Interviewer: One glutamate on a helix of our target, a DUF3069 domain-containing protein from Vibrio, meets three consecutive residues of the starting nanobody.

The target sequence is: MSDNQITLTIDDASPELKQVIVFDEVPEGMHDMLVSIHHASMASVQQAWDQLPKSAQNVVDNFEQFHALVTVGQGFAGVQLLEEFDSMPQTQNLTDEQKEASRASMLNDVLERCVKDMVKQVKKARRDPILKSEFVEVFKR

The nanobody starts as: EVQLVESGGGLVQAGGSLRLSCVASGIFIFPIRMAWYRQPPGNERDWVATIGLIRTDYADSVKGRFTVSRDNAKNTLYLQMNSLEPEDTATYYCWDSSDDIWGQGTLVTVSS

Folding the sequences together gives this model.
Amino acid sequence: MSDNQITLTIDDASPELKQVIVFDEVPEGMHDMLVSIHHASMASVQQAWDQLPKSAQNVVDNFEQFHALVTVGQGFAGVQLLEEFDSMPQTQNLTDEQKEASRASMLNDVLERCVKDMVKQVKKARRDPILKSEFVEVFKR
Amino acid sequence: EVQLVESGGGLVQAGGSLRLSCVASGIFIFPIRMAWYRQPPGNERDWVATIGLIRTDYADSVKGRFTVSRDNAKNTLYLQMNSLEPEDTATYYCWDSSDDIWGQGTLVTVSS
């Protein structure tokens, strides 16, 4: 039985995550996965956010916007890797438990890269008004 | 280990169309600002188009004919080139503003 006590859906998504989903026109088939990985990654993304200097934190309005951007990046990168994993002949002999462990490990590796990349972009935007304005515009109506 | 690989170049008649692709690895293109440049034979590399999260910008010489886009799920940047002219003949490069990394280029030749 799945160890998920509560299944998360788009209705559970934060306003910031919904804004990025709408802005980037994320395919509907990805929405529930994004909510799930957003929930699962909160502590680790918070830790990365807390380690940013305030000048970098000021590029986006708050942690929630930073986290939403990381999450959508993780989702796009993760979908491609998971589709490749699921299609490999080598995975046909794995148990469901082994497949889920592998998927979780892959998504965690992707998360680490997405956090690193987003940290780099936020730090760069401190000296790039065009890039900074784009982060702001993602969250405008 | 960031790598950008352009493709889709070739020989095309004036007035024709091509779509160039740039597949990224070692980096995720969302949310990076990226660009296309081109280098005509015997000339310097010229800016063509830039795409960020929101904004796309084009050189005056290609406005209305070229469209830059991205597919984040495929980690791929595109350049749709319509109404090609002999002056568009060049090696086309994609560029990653985050790491200041260039691809190897793809040759486009437009014959009259």

How do they fit together?

Designer: That is the target's Glu134, which has backbone hydrogen bonds with Leu53, Ile54 and Arg55 in the binder's CDR2 loop. CDR1 lays Phe28 and Phe30 against the target's helices, and CDR3 reaches two of its lysines. Numbering is sequential along each chain, not by an antibody scheme. All structures and outcomes here are computed, not measured.

Interviewer: What do the mutations R33L and R55H do in the first round?

Designer: Together they are predicted to improve binding, and become the running best. In CDR1, position 33 trades a salt bridge with the target's Asp128 for packing against Glu134. The binder's His55 keeps the arginine's contacts with that glutamate, adds another hydrogen bond to it and touches the target's Ser133. Either mutation could be responsible.

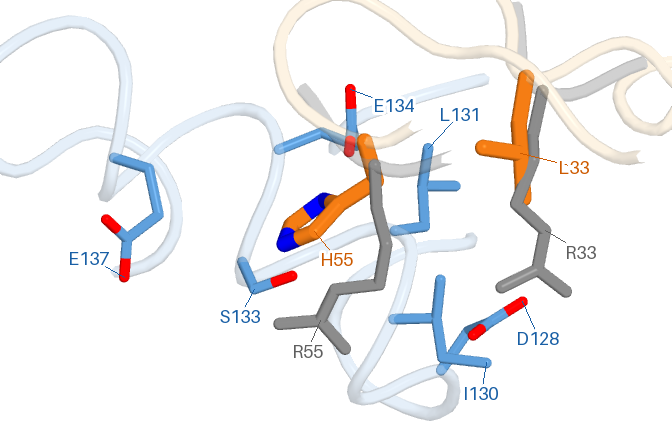
R33L and R55H near the target's Asp128, Ser133 and Glu134, with old side chains gray, new ones orange and target residues blue. These views use one predicted model apiece and draw its polar contacts as dashes; the text follows the consensus of the predictions, so the two can differ.

Interviewer: And adding I54L with D99S?

Designer: That is expected to be a far weaker binder. Ile54 sits among the target's Phe23, Glu134, Glu137 and Val138, while Asp99 in CDR3 pairs with the target's Lys120. The variant cannot be placed reliably, so its contacts are unknown.

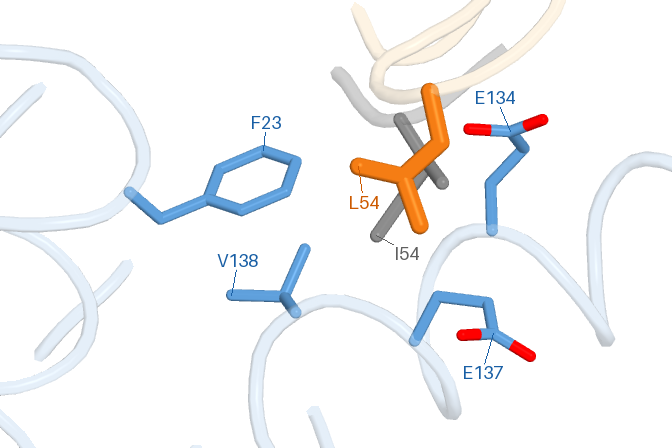
I54L beside the target's Phe23, Glu137 and Val138.

Interviewer: What about S98A in CDR3?

Designer: Predicted binding is about the same. A backbone hydrogen bond to the target's Lys124 gives way to contact with its Gln121, perhaps an even trade. The running best keeps Ser98.

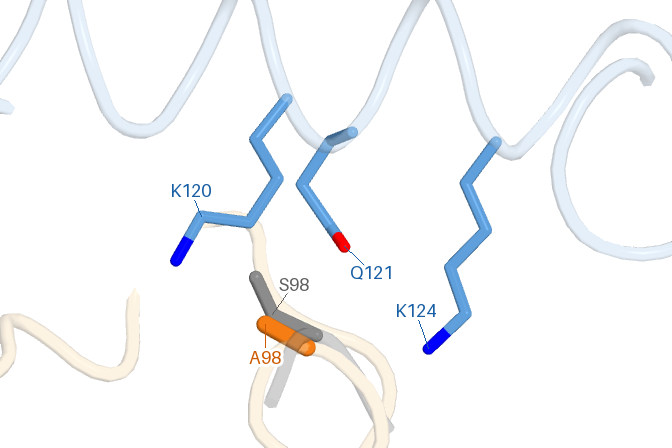
S98A near the target's Gln121 and Lys124.

Interviewer: How do F30A and L33Y fare?

Designer: They are predicted to impair binding severely. The binder's Phe30 covers the target's Asp24, Leu69, Val72 and Gly73, a surface alanine is probably too small to fill. Tyrosine also adds bulk where leucine meets the target's Glu134. No dependable pose emerges, and the two effects cannot be separated.

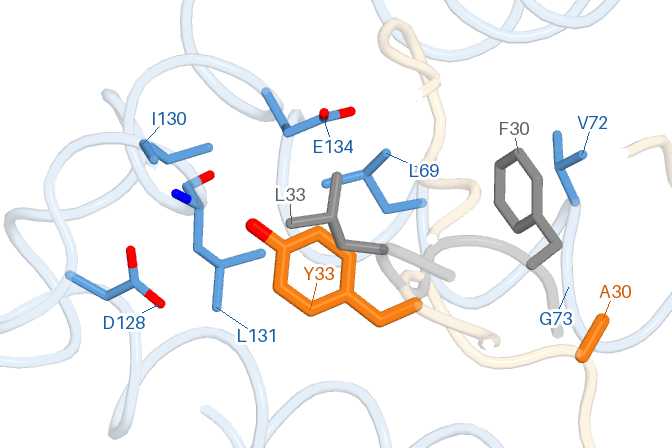
F30A and L33Y with the target's Leu69, Val72, Gly73 and Glu134.

Interviewer: What does D99N do alone?

Designer: It is expected to give a weaker binder. Asparagine is about the size of aspartate but lacks the charge for a salt bridge with the target's Lys120. That suggests the charge matters, although the new pose is uncertain.

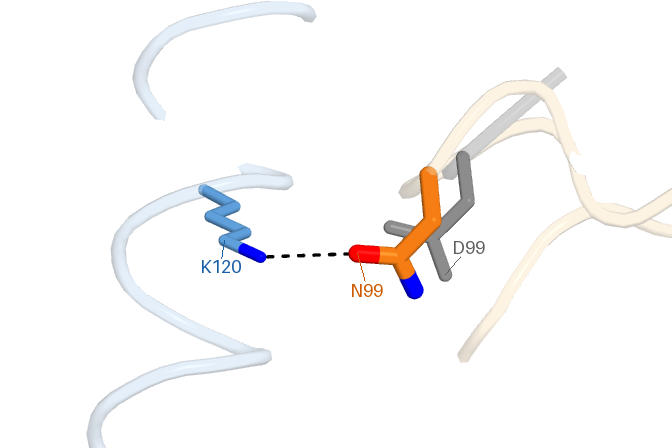
D99N beside the target's Lys120.

Interviewer: And I54V with D57R, both in CDR2?

Designer: This pair is predicted to improve binding and is carried forward. Valine, one carbon smaller, keeps all of isoleucine's partners. The binder's Asp57 has no steady contact, whereas Arg57 grazes the target's Ile130, and the binder's His55 now also reaches the target's Glu137. A more positive loop may suit this acidic stretch, but neither mutation is tested alone.

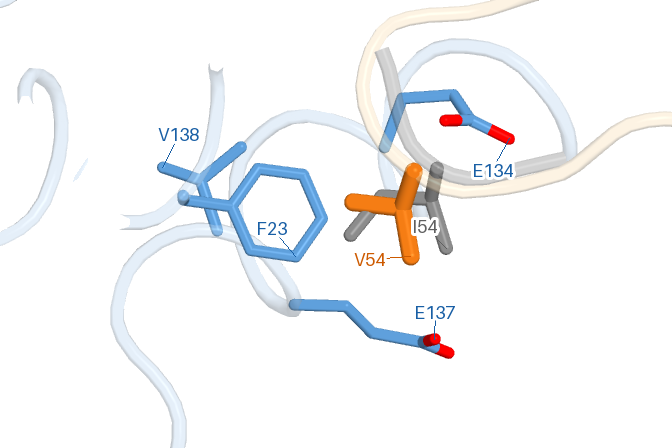
I54V among the target's Phe23, Glu134, Glu137 and Val138.

Interviewer: What happens with V54F?

Designer: It is predicted to impair binding sharply. Valine nestles against the target's Phe23 and Val138, and an aromatic ring may be too large for that space. With no trustworthy pose for the variant, that remains an inference.

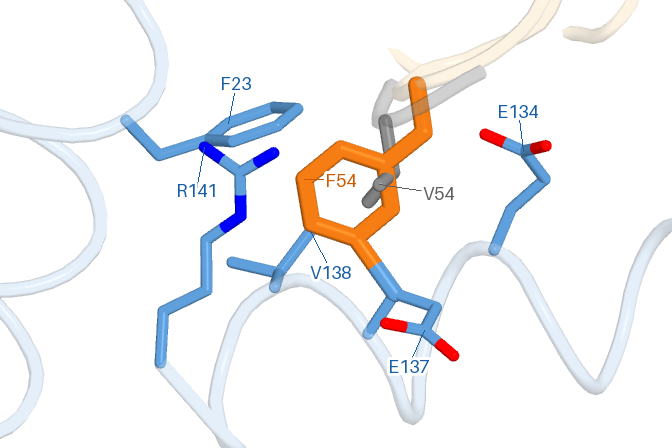
V54F near the target's Phe23, Val138 and Arg141.

Interviewer: And I32T in CDR1?

Designer: Binding is expected to be essentially unchanged, so isoleucine stays. Both side chains rest on the target's Gln121, which suggests that contact does not need a purely hydrophobic partner. The binder's Phe30 picks up the target's Phe76 without evident benefit.

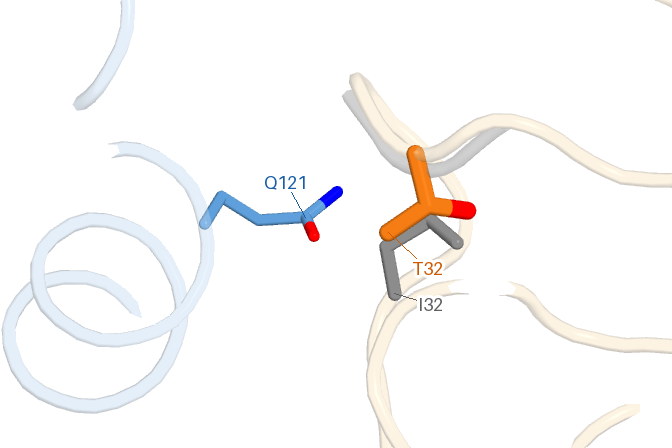
I32T beside the target's Gln121.

Interviewer: How does the round with V54H and R57L go?

Designer: The result is expected to be a much weaker binder. Histidine puts a polar ring in valine's partly hydrophobic site, and leucine removes the positive charge near the target's Ile130. Either might hurt, but the modelled complex is too uncertain to show how.

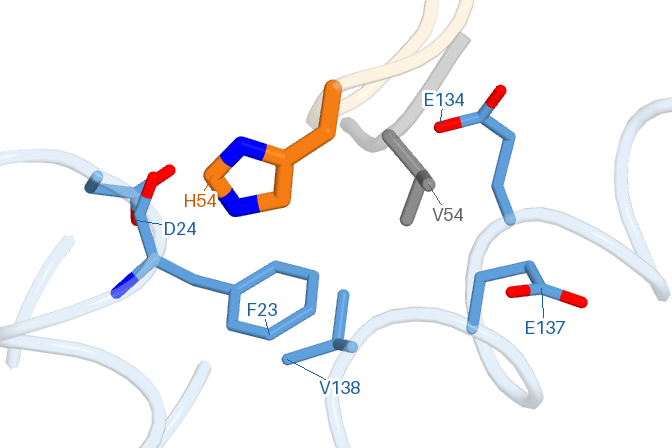
V54H near the target's Phe23, Asp24 and Val138.

Interviewer: What about I32R?

Designer: It is predicted to improve binding greatly, and joins the running best. Where isoleucine only leans on the target's Gln121, arginine forms a salt bridge with its Asp117. The binder's Phe30, Pro31 and Leu33 also gain contacts, with the target's Phe76, Gln121 and Leu131 respectively. Since threonine makes no difference here, reach and positive charge are the likely cause. They apparently outweigh the nearby like charge of the target's Lys120 and a lost backbone hydrogen bond from the binder's Ser97 to the target's Lys124.

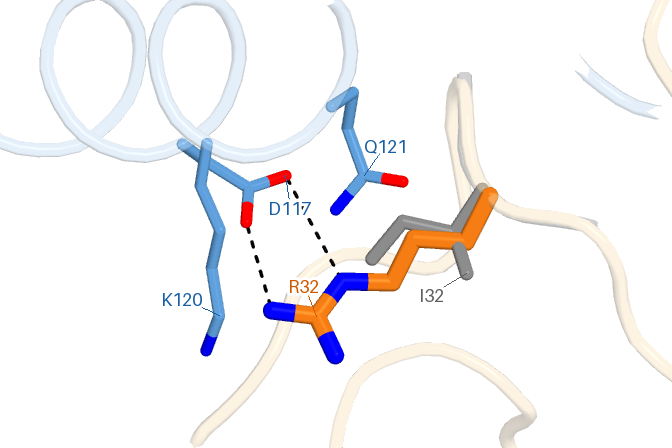
I32R with the target's Asp117, Lys120 and Gln121.

Interviewer: What does L53F do on that background?

Designer: It leaves predicted binding about where it is. The ring keeps leucine's contacts with the target's Glu134 and Phe135, and adds its Leu69 and Val138. There seems to be room, but touching more residues brings no clear gain, and leucine is retained.

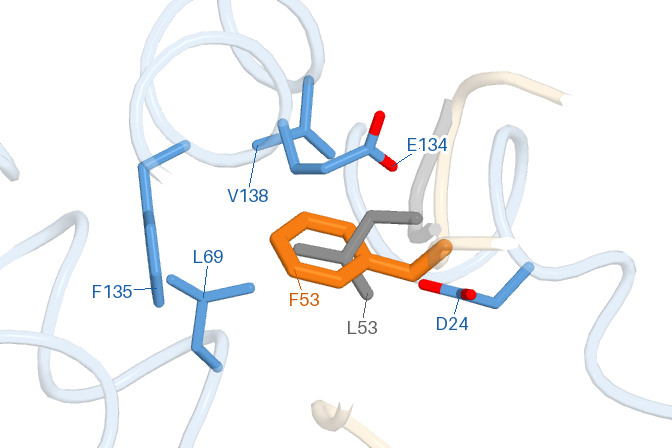
L53F among the target's Leu69, Glu134, Phe135 and Val138.

Interviewer: And G26W with I27Y, at the start of CDR1?

Designer: They are predicted to impair binding badly. Position 26 only brushes the target's Arg113 before and after, and position 27 has no steady partner either way. The binder's Pro31 loses the target's Gln121, but the contacts hardly explain so large a drop. Glycine may allow a loop shape that tryptophan resists.

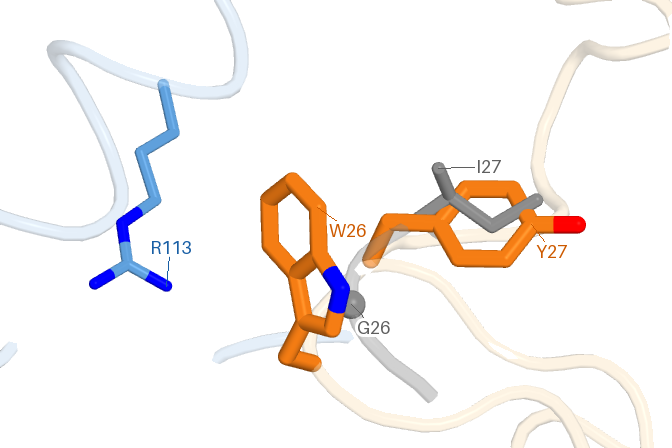
G26W and I27Y near the target's Arg113.

Interviewer: What comes of S97E in CDR3?

Designer: It is expected to be neither stronger nor weaker, and is not kept. Serine scarcely reaches the target's Lys124, while glutamate forms a salt bridge with it. However, the new charge also lies near the target's Asp128, and repulsion may cancel the gain.

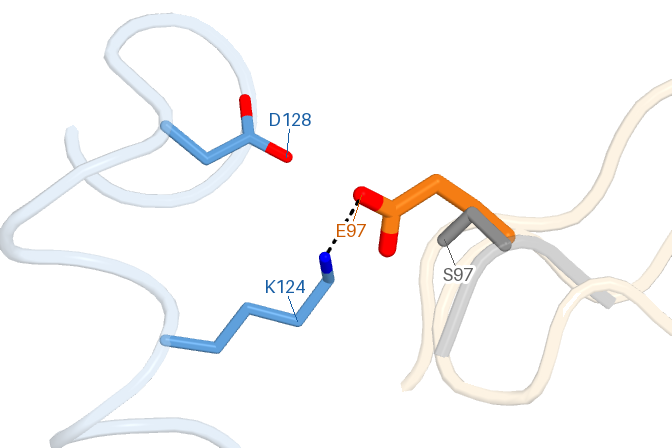
S97E with the target's Lys124 and Asp128.

Interviewer: How about L33A with V54P?

Designer: That is expected to be a far weaker binder. Alanine loses leucine's packing on the target's Ile130 and Leu131. Proline, which has no backbone amide hydrogen, loses the hydrogen bond to the target's Glu134, along with contact with its Val138. Two framework links also go, from the binder's Arg70 and Asn72 to the target's Asp24 and Gln80. Both mutations may contribute.

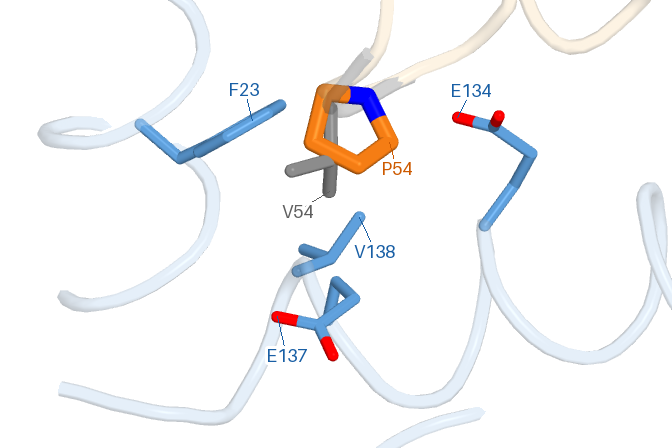
V54P beside the target's Phe23, Glu134 and Val138.

Interviewer: And L33I with L53K?

Designer: These are predicted to impair binding heavily. Isoleucine keeps the target's Leu131 but swaps its Ile130 for Glu134. Lysine leaves the target's Phe135 and pairs with its Asp24, while the binder's Arg70 loses its own bridge to that aspartate and Val54 loses the target's Val138. The new salt bridge may merely replace an old one at the cost of hydrophobic packing.

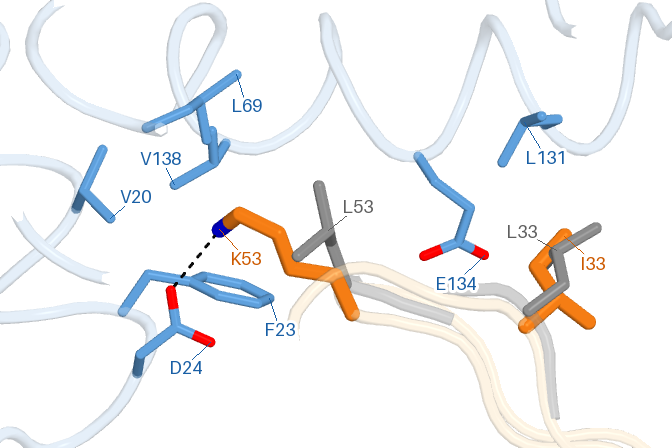
L33I and L53K with the target's Asp24, Leu69, Leu131 and Glu134.

Interviewer: What happens when F30L accompanies D99N?

Designer: The design is expected to be a much weaker binder. The pose shifts, with Leu30 holding none of phenylalanine's contacts and Asn99 only skimming the target's Lys120. The binder's Phe28 and Pro31 lose packing too. D99N is already unfavorable alone in an earlier design, so F30L cannot take all the blame.

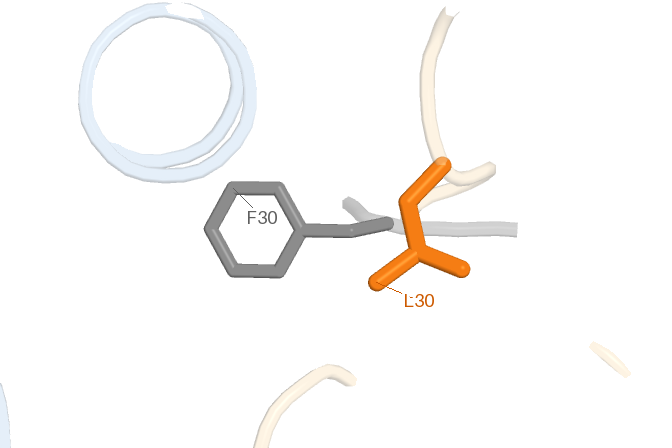
F30L, with the old binder laid onto the new pose and no target residue close enough to draw.

Interviewer: What does V54F do now that the binder has Arg32?

Designer: It is again predicted to impair binding, though less drastically. The ring keeps the target's Phe23 and Glu137, and the backbone bond to its Glu134 survives, but contact with its Val138 disappears. That fits a site better suited to a compact side chain.

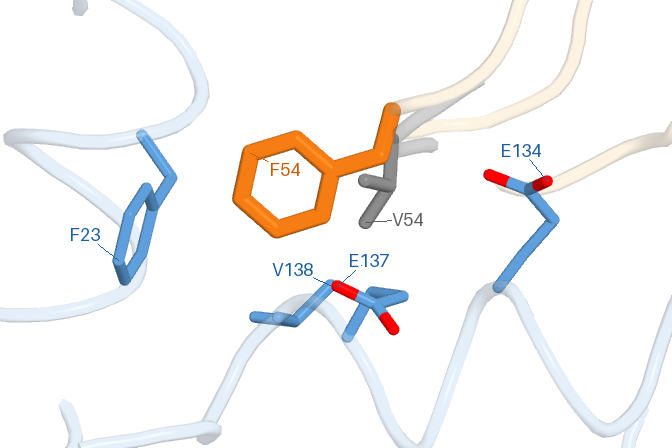
V54F among the target's Phe23, Glu134, Glu137 and Val138.

Interviewer: And F28E with L33A?

Designer: The pair is predicted to impair binding. The binder's Phe28 spans the target's Ala77, Gln80, Arg113 and Cys114, whereas glutamate keeps only Ala77 and forms no bridge to the arginine. Alanine again loses the target's Ile130 and Leu131, so lost packing at either site could account for it.

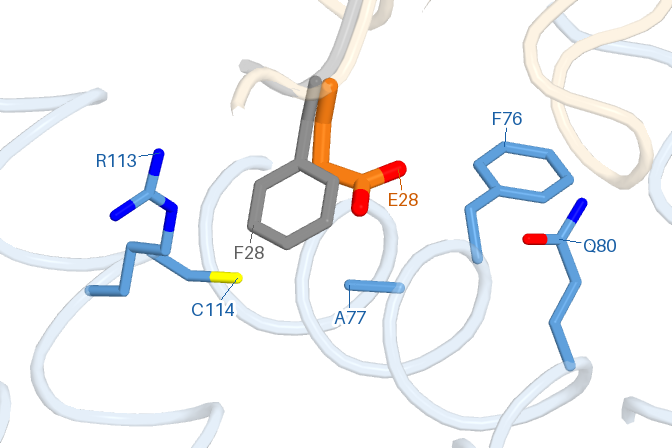
F28E near the target's Ala77, Gln80, Arg113 and Cys114.

Interviewer: Which design is best overall?

Designer: The one carrying I32R, R33L, I54V, R55H and D57R. It is expected to be a far stronger binder than the start, and its interface is modelled with confidence.

Its sequence is: EVQLVESGGGLVQAGGSLRLSCVASGIFIFPRLMAWYRQPPGNERDWVATIGLVHTRYADSVKGRFTVSRDNAKNTLYLQMNSLEPEDTATYYCWDSSDDIWGQGTLVTVSS

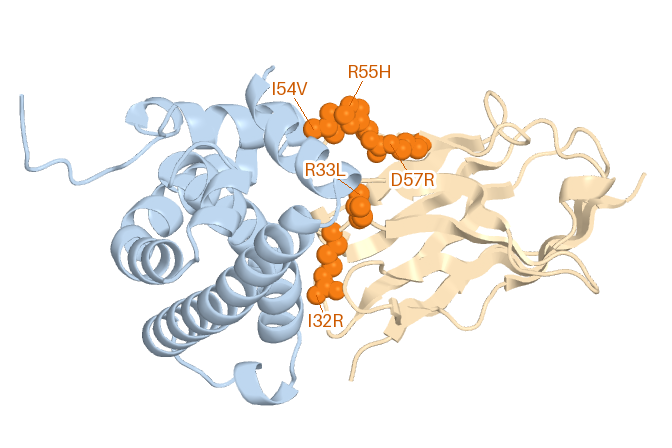
The final complex, with the target pale blue, the binder pale orange and side chains that differ from the start as orange spheres.

Interviewer: So what does this target want from a binder?

Designer: The predictions favor hydrophobic packing on its helices, supported by well-placed charges. In CDR1, that means keeping the rings of Phe28 and Phe30, with Pro31 against the target's Met118 and Leu33 against its Ile130 and Leu131, although none of these is mutated alone. In CDR2, they favor leucine or phenylalanine at 53, a compact branched residue such as valine at 54, and intact backbone hydrogen bonds to the target's Glu134. The binder's His55 and Arg57 each arrive as half of a favorable pair.

The clearest evidence on charge supports the binder's Arg32 facing the target's Asp117, and its Asp99 facing the target's Lys120. The predictions argue against a large ring at binder position 54 or neutralizing 99. Less directly, through paired mutations, they disfavor proline at 54, lysine at 53, bulky residues at 26 and 27, and shrinking 30 or 33. An added salt bridge is not enough in itself, so weigh it against neighboring charges and any packing it displaces.